Side-chain substitutions at the interface of an antibody Fv with an EthD family reductase

The target was an EthD family reductase from Actinomycetota: MDSFKAISCWSAPRPGEVEEFERHYWEVHVPLAAAIPGTVSLTLTRTDEGLEGAPPSYYRVAETVFESREALAAAMRTPQWAALRADAAVMHERFGVTLANGLGTPRPVELSAGG

The starting binder was an antibody Fv with heavy and light variable domains: VH: DVQLQESGPSLVKPSQTLSLTCSVTGDSIKYTLWSWIRKFPGNRLEYMGYVLYDGQTGYNPSLKSRISITRDTSKNQYYLDLNSVTTEDTATYYCANLIKNYWGQGTLVTVSA VL: DIVLTQSPATLSVTPGNSVSLSCRASQSIFTFLHWYQQKSHESPRLLIKAAKTLESGIPSRFSGSGSGTDFTLSINSVETEDFGMYFCQQDAGEISTFGGGTKLEIK

The two are predicted to dock like this:
């Protein structure tokens, strides 16, 4: 079955709130995300820089791979998903962050041989 | 250190309401999902229901007309009310957070005339 | 309701031998199945999450497999502290359910 990926991008918290945001993110949000049924992998990135001296377009990025599109659809009907969604609203209210989501089928690409 | 502690009566008469409190220390019930689970004599487990951060609930259909799970975030407590109990509700009752793998020690409630 | 059927109900084993416990779901639950151990007078202890992922602190002699409707908990070289009840639990539906349990006892 084809895996299916969710990409979640958070904007930066208000100035002066980064440390409290990071505490909440790791202590509350991440455990919720890790508990979503059907999760094959969860990768978290904090973007510290943008390309070519630009500011980064996002602050916190999560990439979640599910067993399949069907597994993600099933997971979205669970109370774990409802809890994660509720915490997204908490993060918006507390820290002024916004969330952008995308879903898709990852396609691996064979890398060229160097050399 | 996180601790979940059930409290309430150990004996309830048939037709009454069973009311239990889960007191949580070391973490906040303002977040995530908080559950009640019970173990019957004979070692069968039953998931009873949950309450979310914002007060949304979900209940086992076999209990839906009798069960209520509520919370008080200012006391860091959540509650179970089970109406119209019978002797078949005799069980050890646990509060739990299955997302964080927190469990209370359980409290035995006997329903007896 | 998603029904989980565990078999056997009781499993007698001599320490040192290996066993497998079965859990079957009434409909596909993907890998949304978890295994718990419960000893007398204790709270359930999570062993395996998501069908096959070993919980931190659980001995590697425990392993899980399966997806869809058929799931197995395996214990390689059973030790005396492993005796007790084993439950599977699903969280694929709007409400979680547990299987009826398997009692693991000394032969």
């Amino acid at each position: 079955m084809d895996s299916f990926k969710a990409i979640s991008c958070w904007s930066a918290p208000r100035p002066g709130e980064v440390e409290e945001f990071e505490r909440h993110y790791w202590e509350v949000h991440v455990p919720l995300a890790a508990a979503i049924p059907g999760t094959v992998s969860l990768t978290l990135t904090r973007t510290d820089e943008g390309l070519e001296g630009a500011p980064p377009s996002y602050y916190r990025v999560a990439e979640t791979v599910f067993e399949s599109r069907e597994a993600l659809a099933a997971a979205m009907r669970t109370p774990q998903w409802a809890a994660l969604r509720a915490d997204a609203a908490v993060m918006h209210e507390r820290f002024g962050v916004t969330l952008a989501n995308g879903l898709g089928t990852p396609r691996p690409v064979e890398l060229s041989a160097g050399g | 250190d996180v601790q979940l502690q059930e409290s309430g009566p150990s004996l309830v008469k048939p037709s009454q309401t069973l009311s239990l409190t889960c007191s949580v220390t070391g973490d906040s019930i303002k977040y995530t999902l908080w559950s009640w689970i019970r173990k019957f004599p004979g070692n069968r487990l039953e998931y009873m229901g949950y309450v979310l951060y914002d007060g949304q609930t979900g209940y086992n259909p076999s209990l839906k007309s009798r069960i209520s799970i509520t919370r008080d975030t200012s006391k860091n407590q959540y509650y179970l009310d089970l109406n119209s109990v019978t002797t078949e509700d005799t069980a050890t009752y646990y509060c739990a957070n299955l997302i964080k793998n927190y469990w209370g020690q359980g409290t035995l409630v006997t329903v007896s005339a | 309701d998603i029904v989980l059927t565990q078999s056997p109900a009781t499993l007698s084993v001599t320490p040192g031998n290996s066993v497998s416990l079965s859990c079957r779901a009434s409909q596909s639950i993907f890998t949304f199945l978890h295994w718990y151990q419960q000893k007398s007078h204790e709270s359930p202890r999570l062993l395996i999450k998501a069908a096959k992922t070993l919980e931190s602190g659980i001995p590697s002699r425990f392993s899980g497999s399966g997806s869809g409707t058929d799931f197995t908990l395996s214990i390689n070289s059973v030790e005396t502290e492993d005796f007790g009840m084993y439950f599977c639990q699903q969280d694929a539906g709007e409400i979680s359910t547990f299987g009826g349990g398997t009692k693991l006892e000394i032969k």

The site was largely helical. Target His24, Val28, Leu32 and Ala35 lined one side, leading into a loop at Pro37 and Gly38, while an alanine-rich stretch around Pro79 and Gln80 formed the other. Binder residues are labelled heavy or light and numbered sequentially along each chain. All structures and effects on binding were computed from models, and none was measured.

The first step put aspartate in place of heavy Ile99, which lay in CDR-H3 against target Leu32, Ala35 and Gln80. Predicted binding was far weaker than for the starting baseline. No reliable pose emerged, possibly because the new carboxylate and light Asp91 would both have sat near target Gln80.

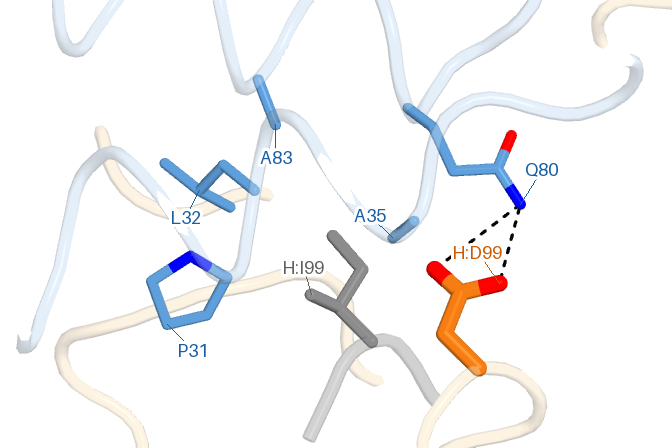
Aspartate in place of heavy Ile99 near target Leu32, Ala35 and Gln80, with the old side chain gray, the new one orange and target residues blue. These views use one predicted model apiece and draw its polar contacts as dashes; the text follows the consensus of the predictions, so the two can differ.

The second step combined the same substitution with asparagine in place of light Asp91, which touched target Pro37 and hydrogen-bonded to Gln80. The pair was predicted to boost binding and became the baseline. Heavy Asp99 met target Ala35 and took over the bond to Gln80, while light Asn91 stayed against target Pro37. Heavy Tyr53 gained a hydrogen bond to target Asp87, although heavy Tyr31 and Lys100 lost theirs. The light substitution thus rescued the heavy one, suggesting that this region accommodated one carboxylate but not two.

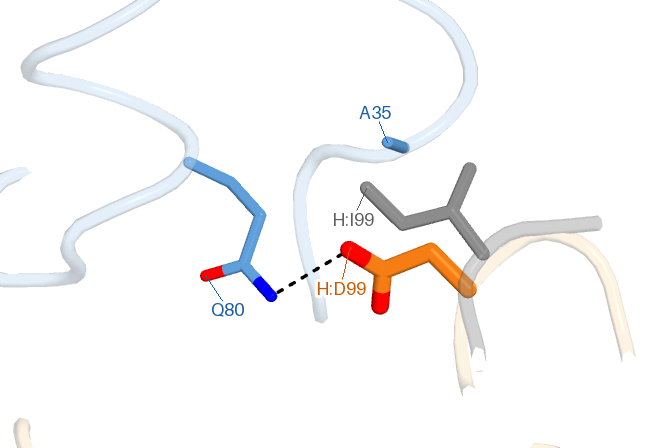
Aspartate in place of heavy Ile99 beside target Ala35 and Gln80, with the old binder laid onto the new pose.

Next came asparagine in place of heavy Asp54, which grazed target Ala86, and serine in place of light Ala92, which scarcely reached target Ala74 and Thr78. Predicted binding was essentially unchanged, and neither was kept. Both new residues remained peripheral.

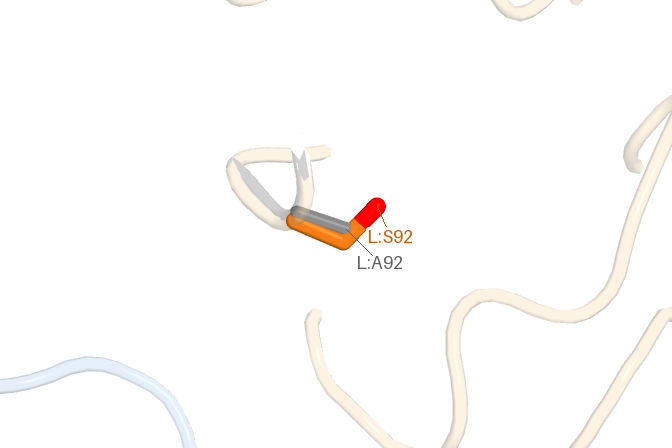
Serine in place of light Ala92, with no target residue close enough to be drawn.

Leucine was then tried in place of heavy Tyr31, which rested on target Val28, with threonine in place of heavy Asp99, the partner of target Gln80. The variant greatly underperformed in silico. It had no dependable pose, perhaps through losing an aromatic face and a charged hydrogen-bond acceptor together.

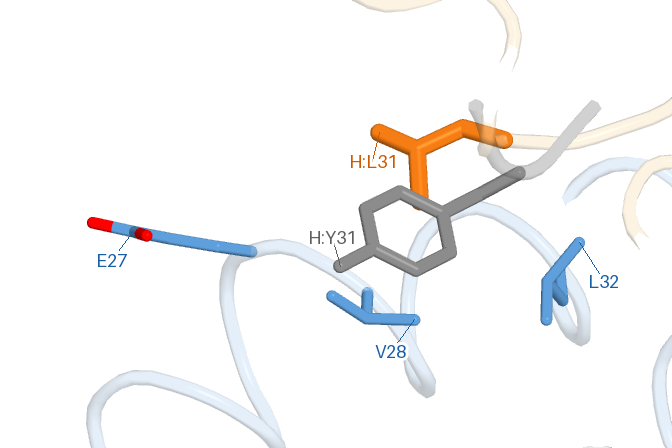
Leucine in place of heavy Tyr31 near target Glu27, Val28 and Leu32.

The fifth step put glutamine in place of heavy Tyr31, over target Val28, and arginine in place of heavy Tyr53, which contacted target Ala83, Ala86 and Asp87. These were predicted to diminish binding sharply. The complex could not be modelled with confidence; flexible polar chains may have been poor replacements for rings on this largely nonpolar surface.

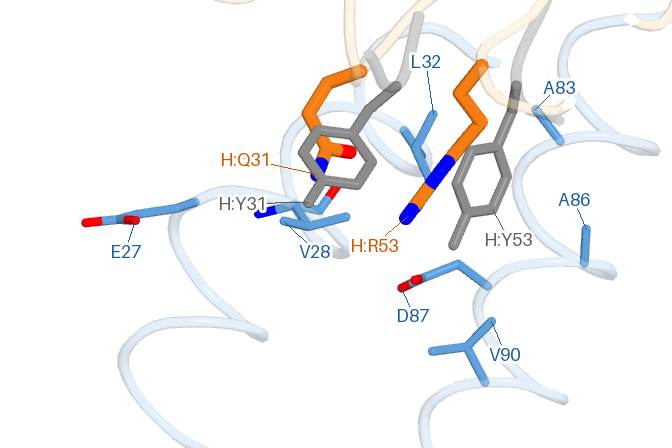
Arginine in place of heavy Tyr53 and glutamine in place of heavy Tyr31, laid onto the earlier pose near target Val28, Ala83, Ala86 and Asp87.

Lysine in place of heavy Thr32, which only brushed target Leu32, was paired with proline in place of heavy Tyr50, which leaned on target Pro79. Predicted binding fell far below the baseline, with no credible pose. Proline may have distorted the start of CDR-H2, though the lysine could also have contributed.

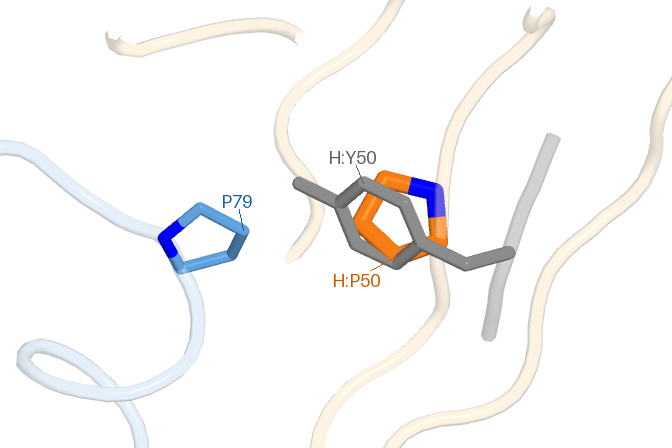
Proline in place of heavy Tyr50 beside target Pro79.

The seventh step introduced asparagine in place of both heavy Tyr31, on target Val28, and heavy Asp99, on target Ala35 and Gln80. Much weaker binding was predicted, and the pose was uncertain. Loss of the ring, the charge or both could have been responsible.

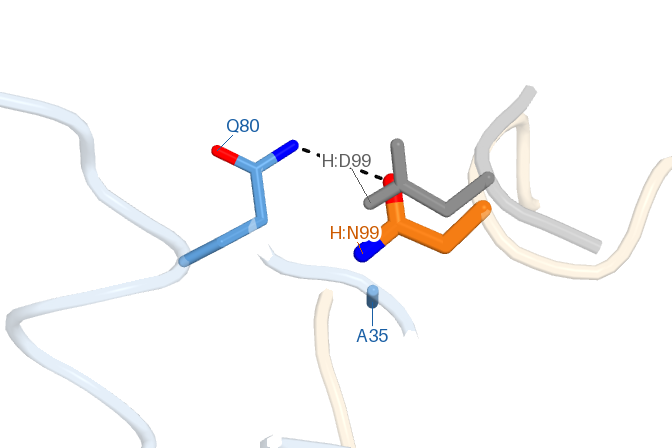
Asparagine in place of heavy Asp99 near target Ala35 and Gln80.

In CDR-L1, proline went in place of light Thr31, which hydrogen-bonded to target Glu67, and tryptophan in place of light Phe32, which covered target Pro37, Gly38, Ala74 and Ala75. This design underperformed badly in silico. No trustworthy pose was available, but proline lacks the threonine hydroxyl and might have reshaped the loop.

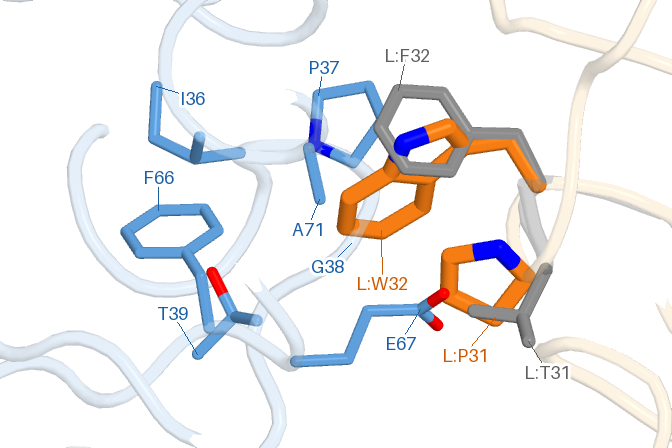
Tryptophan in place of light Phe32 and proline in place of light Thr31, laid onto the earlier pose near target Pro37, Gly38 and Glu67.

The ninth step put tryptophan in place of heavy Tyr31, against target Val28, and asparagine in place of heavy Tyr53, which lay along target Ala83 and Ala86 and bonded to Asp87. Predicted binding was stronger, and both were carried forward. Heavy Trp31 spanned target His24 and Val28, while heavy Asn53 hydrogen-bonded to the backbone of target Ala83. Heavy Leu52 shifted from target Ala83 to Ala82, and heavy Asp54 settled against target Ala86. Either the broader ring or the reseated CDR-H2 could have supplied the gain.

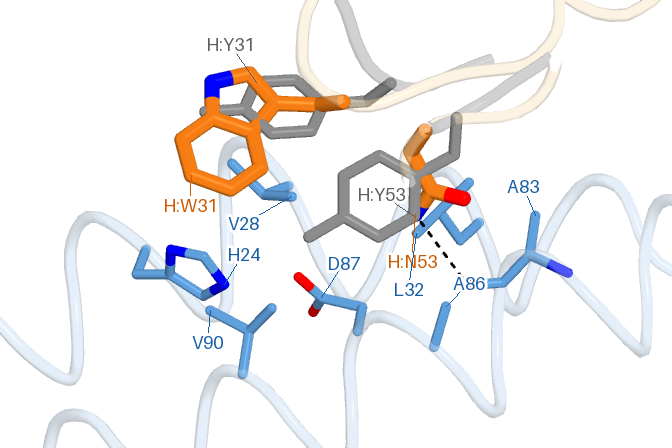
Asparagine in place of heavy Tyr53 and tryptophan in place of heavy Tyr31 near target His24, Val28, Ala83 and Asp87.

Asparagine in place of heavy Asp54, now touching target Ala86, was then tested alone. It outperformed the baseline in silico and was retained. The contact persisted, and light Phe30 additionally reached target Glu67. A neutral amide probably cost less than a charge against alanine; in the third step this position had made little contact, and a second substitution had been present.

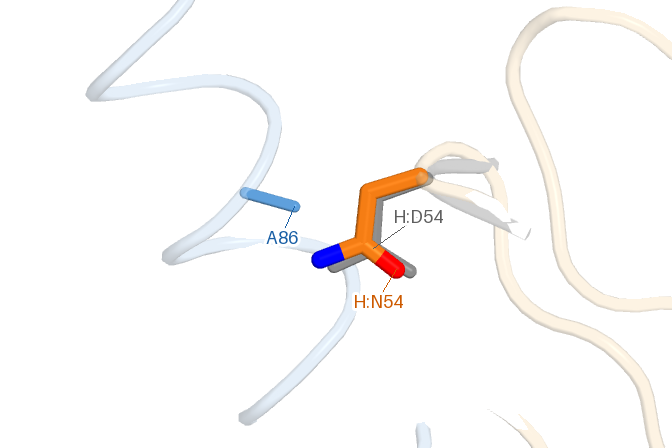
Asparagine in place of heavy Asp54 beside target Ala86.

The eleventh step combined tryptophan in place of light Phe32 with arginine in place of light Asn91, both neighbours of target Pro37. Predicted binding stayed about level, so the baseline stood. The indole added target Ala71 to the phenylalanine's contacts, whereas the arginine only skimmed target Pro37 and Thr78, and the effects may have cancelled.

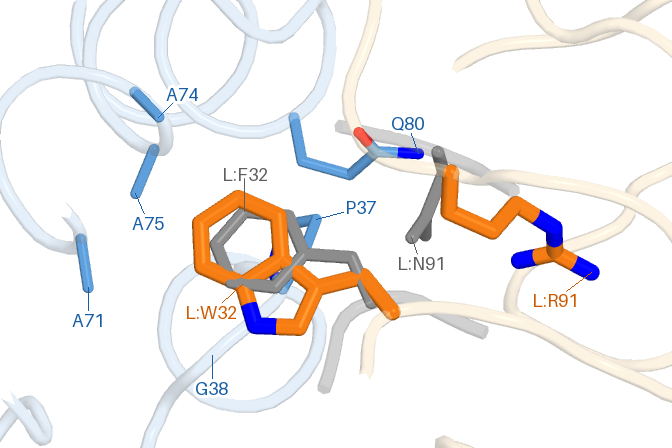
Tryptophan in place of light Phe32 and arginine in place of light Asn91 near target Pro37, Ala71, Ala74 and Gln80.

Asparagine in place of heavy Tyr50, on target Pro79, accompanied glutamate in place of light Phe32, which bridged the target's Pro37 loop and its Ala74 and Ala75. A large loss of binding was predicted. The asparagine hardly reached the proline, and the glutamate bonded to the backbone of target Gly38 but left both alanines. That bond apparently could not repay the lost nonpolar packing.

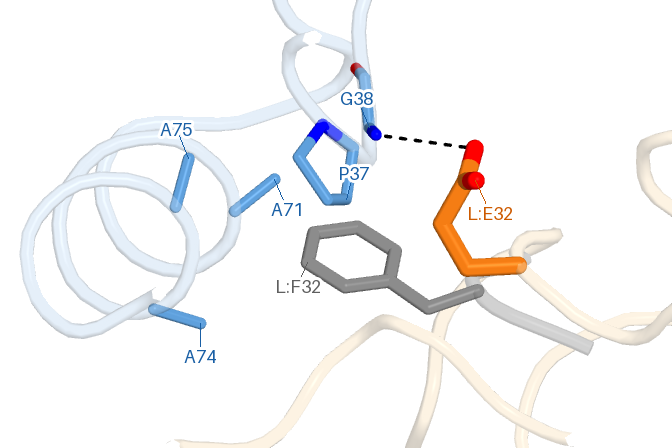
Glutamate in place of light Phe32 near target Pro37, Gly38, Ala74 and Ala75.

The thirteenth step restored tyrosine in place of heavy Trp31, on target His24 and Val28, and isoleucine in place of heavy Asp99, bonded to target Gln80. Together they were predicted to diminish binding. Tyrosine touched the same residues, isoleucine reached target Leu32, and heavy Lys100 regained target Glu27 and Pro31. The smaller ring or the missing bond to target Gln80 may have outweighed these gains.

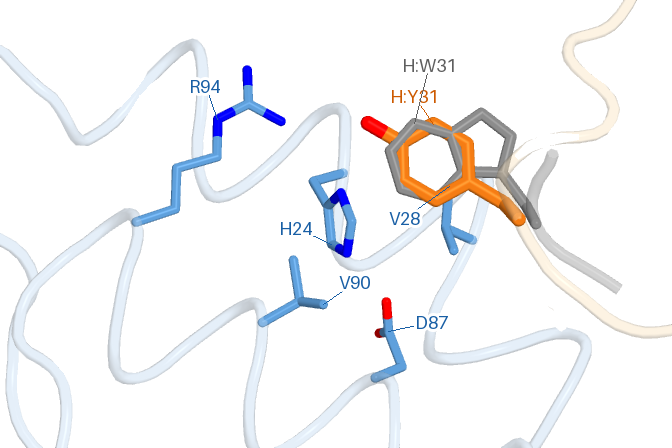
Tyrosine in place of heavy Trp31 near target His24, Val28 and Arg94.

Tryptophan was next placed alone at heavy Leu52, which sat against target Pro79 and Ala82. Predicted binding was far weaker, with no convincing pose. The indole was probably too bulky so close to the helix.

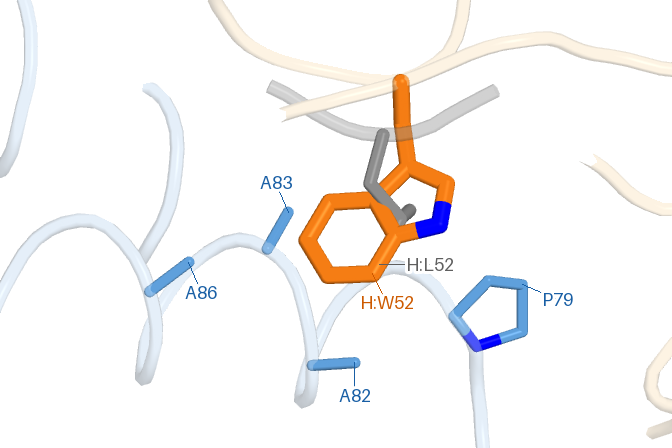
Tryptophan in place of heavy Leu52 near target Pro79, Ala82 and Ala83.

The fifteenth step put histidine in place of heavy Tyr50, on target Pro79, and asparagine in place of light Phe30, which spread across target Glu67, Glu70, Ala71 and Ala74. In silico, the pair underperformed by a wide margin. Histidine still met the proline, but asparagine retained only target Ala71, making lost light-chain packing a plausible contributor.

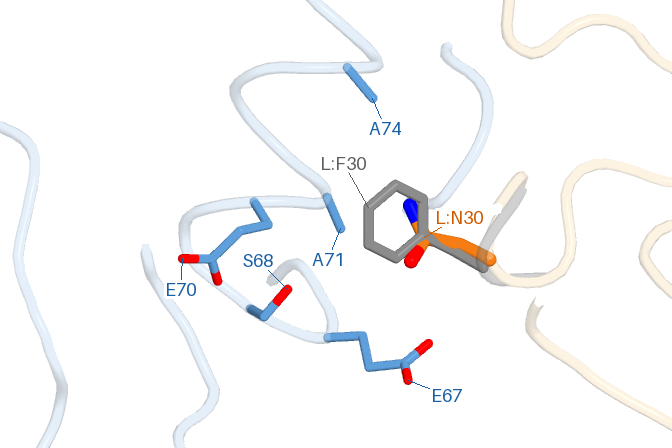
Asparagine in place of light Phe30 near target Glu67, Glu70, Ala71 and Ala74.

Isoleucine in place of heavy Leu33, which touched target Pro79, was combined with alanine in place of light Phe32, which lay over target Pro37, Gly38, Ala74 and Ala75. The combination was predicted to boost binding and became the baseline. Heavy Ile33 reached target Gln80 and Ala83 as well as Pro79, while light Ala32 made almost no contact. A better fit of the β-branched side chain may have offset the missing ring, although neither substitution was tested alone.

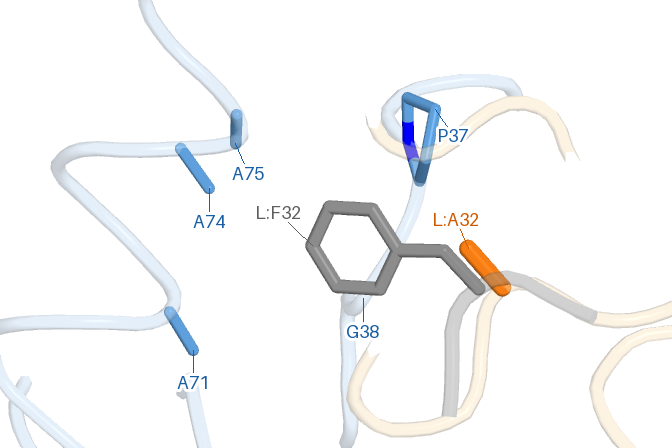
Alanine in place of light Phe32 near target Pro37, Gly38, Ala74 and Ala75.

The seventeenth step put glutamine in place of heavy Trp31, on target His24 and Val28, and asparagine in place of heavy Asp99, on target Ala35 and Gln80. Predicted binding weakened greatly. The new residues lost target His24 and Gln80 respectively, which added packing by heavy Thr32 and light Ala32 apparently could not make up for.

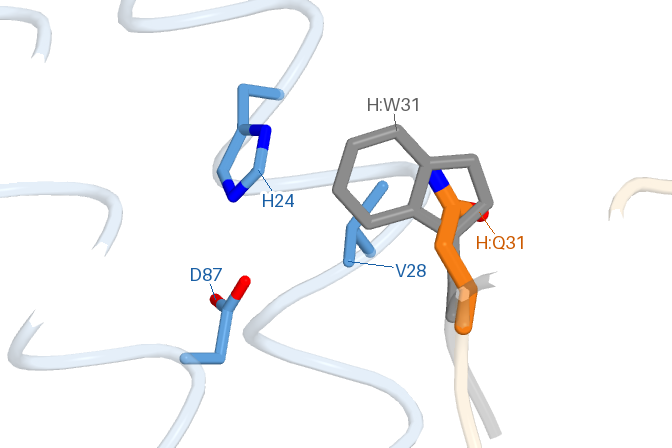
Glutamine in place of heavy Trp31 near target His24, Val28 and Asp87.

The best design came from the sixteenth step and was predicted to bind far more strongly than the start, with a confidently modelled interface. It carried heavy Trp31, Ile33, Asn53, Asn54 and Asp99, together with light Ala32 and Asn91.

Its sequences were: VH: DVQLQESGPSLVKPSQTLSLTCSVTGDSIKWTIWSWIRKFPGNRLEYMGYVLNNGQTGYNPSLKSRISITRDTSKNQYYLDLNSVTTEDTATYYCANLDKNYWGQGTLVTVSA VL: DIVLTQSPATLSVTPGNSVSLSCRASQSIFTALHWYQQKSHESPRLLIKAAKTLESGIPSRFSGSGSGTDFTLSINSVETEDFGMYFCQQNAGEISTFGGGTKLEIK

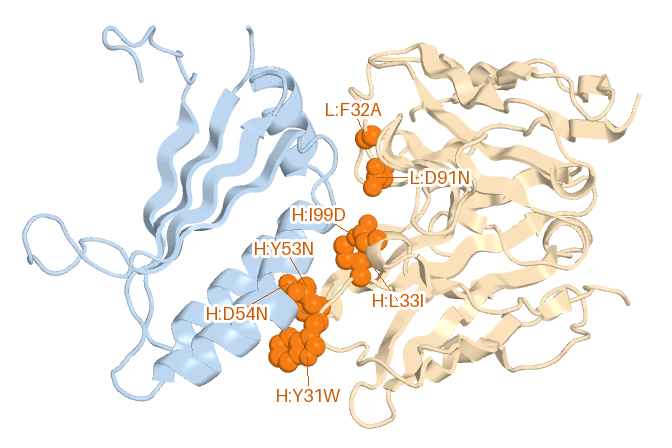
The final complex, with the target pale blue, the binder pale orange and side chains that differ from the start as orange spheres.

Overall, the predictions favored aromatic cover at heavy position 31, with tryptophan over target His24 and Val28, and at light position 30, with phenylalanine across target Glu67, Glu70, Ala71 and Ala74. Around target Pro79 they favored close packing by heavy Ile33, Tyr50 and Leu52, and beside target Ala83 and Ala86, small neutral amides at heavy positions 53 and 54. Heavy Asp99 suited target Gln80, provided light position 91 was not also aspartate, and light position 32 did not need a ring when heavy Ile33 was present. The predictions argued against tryptophan at heavy position 52 and, on paired evidence only, against nonaromatic residues at heavy position 31, small polar replacements for heavy Tyr50 or light Phe30, glutamate at light position 32, and proline at heavy position 50 or light position 31.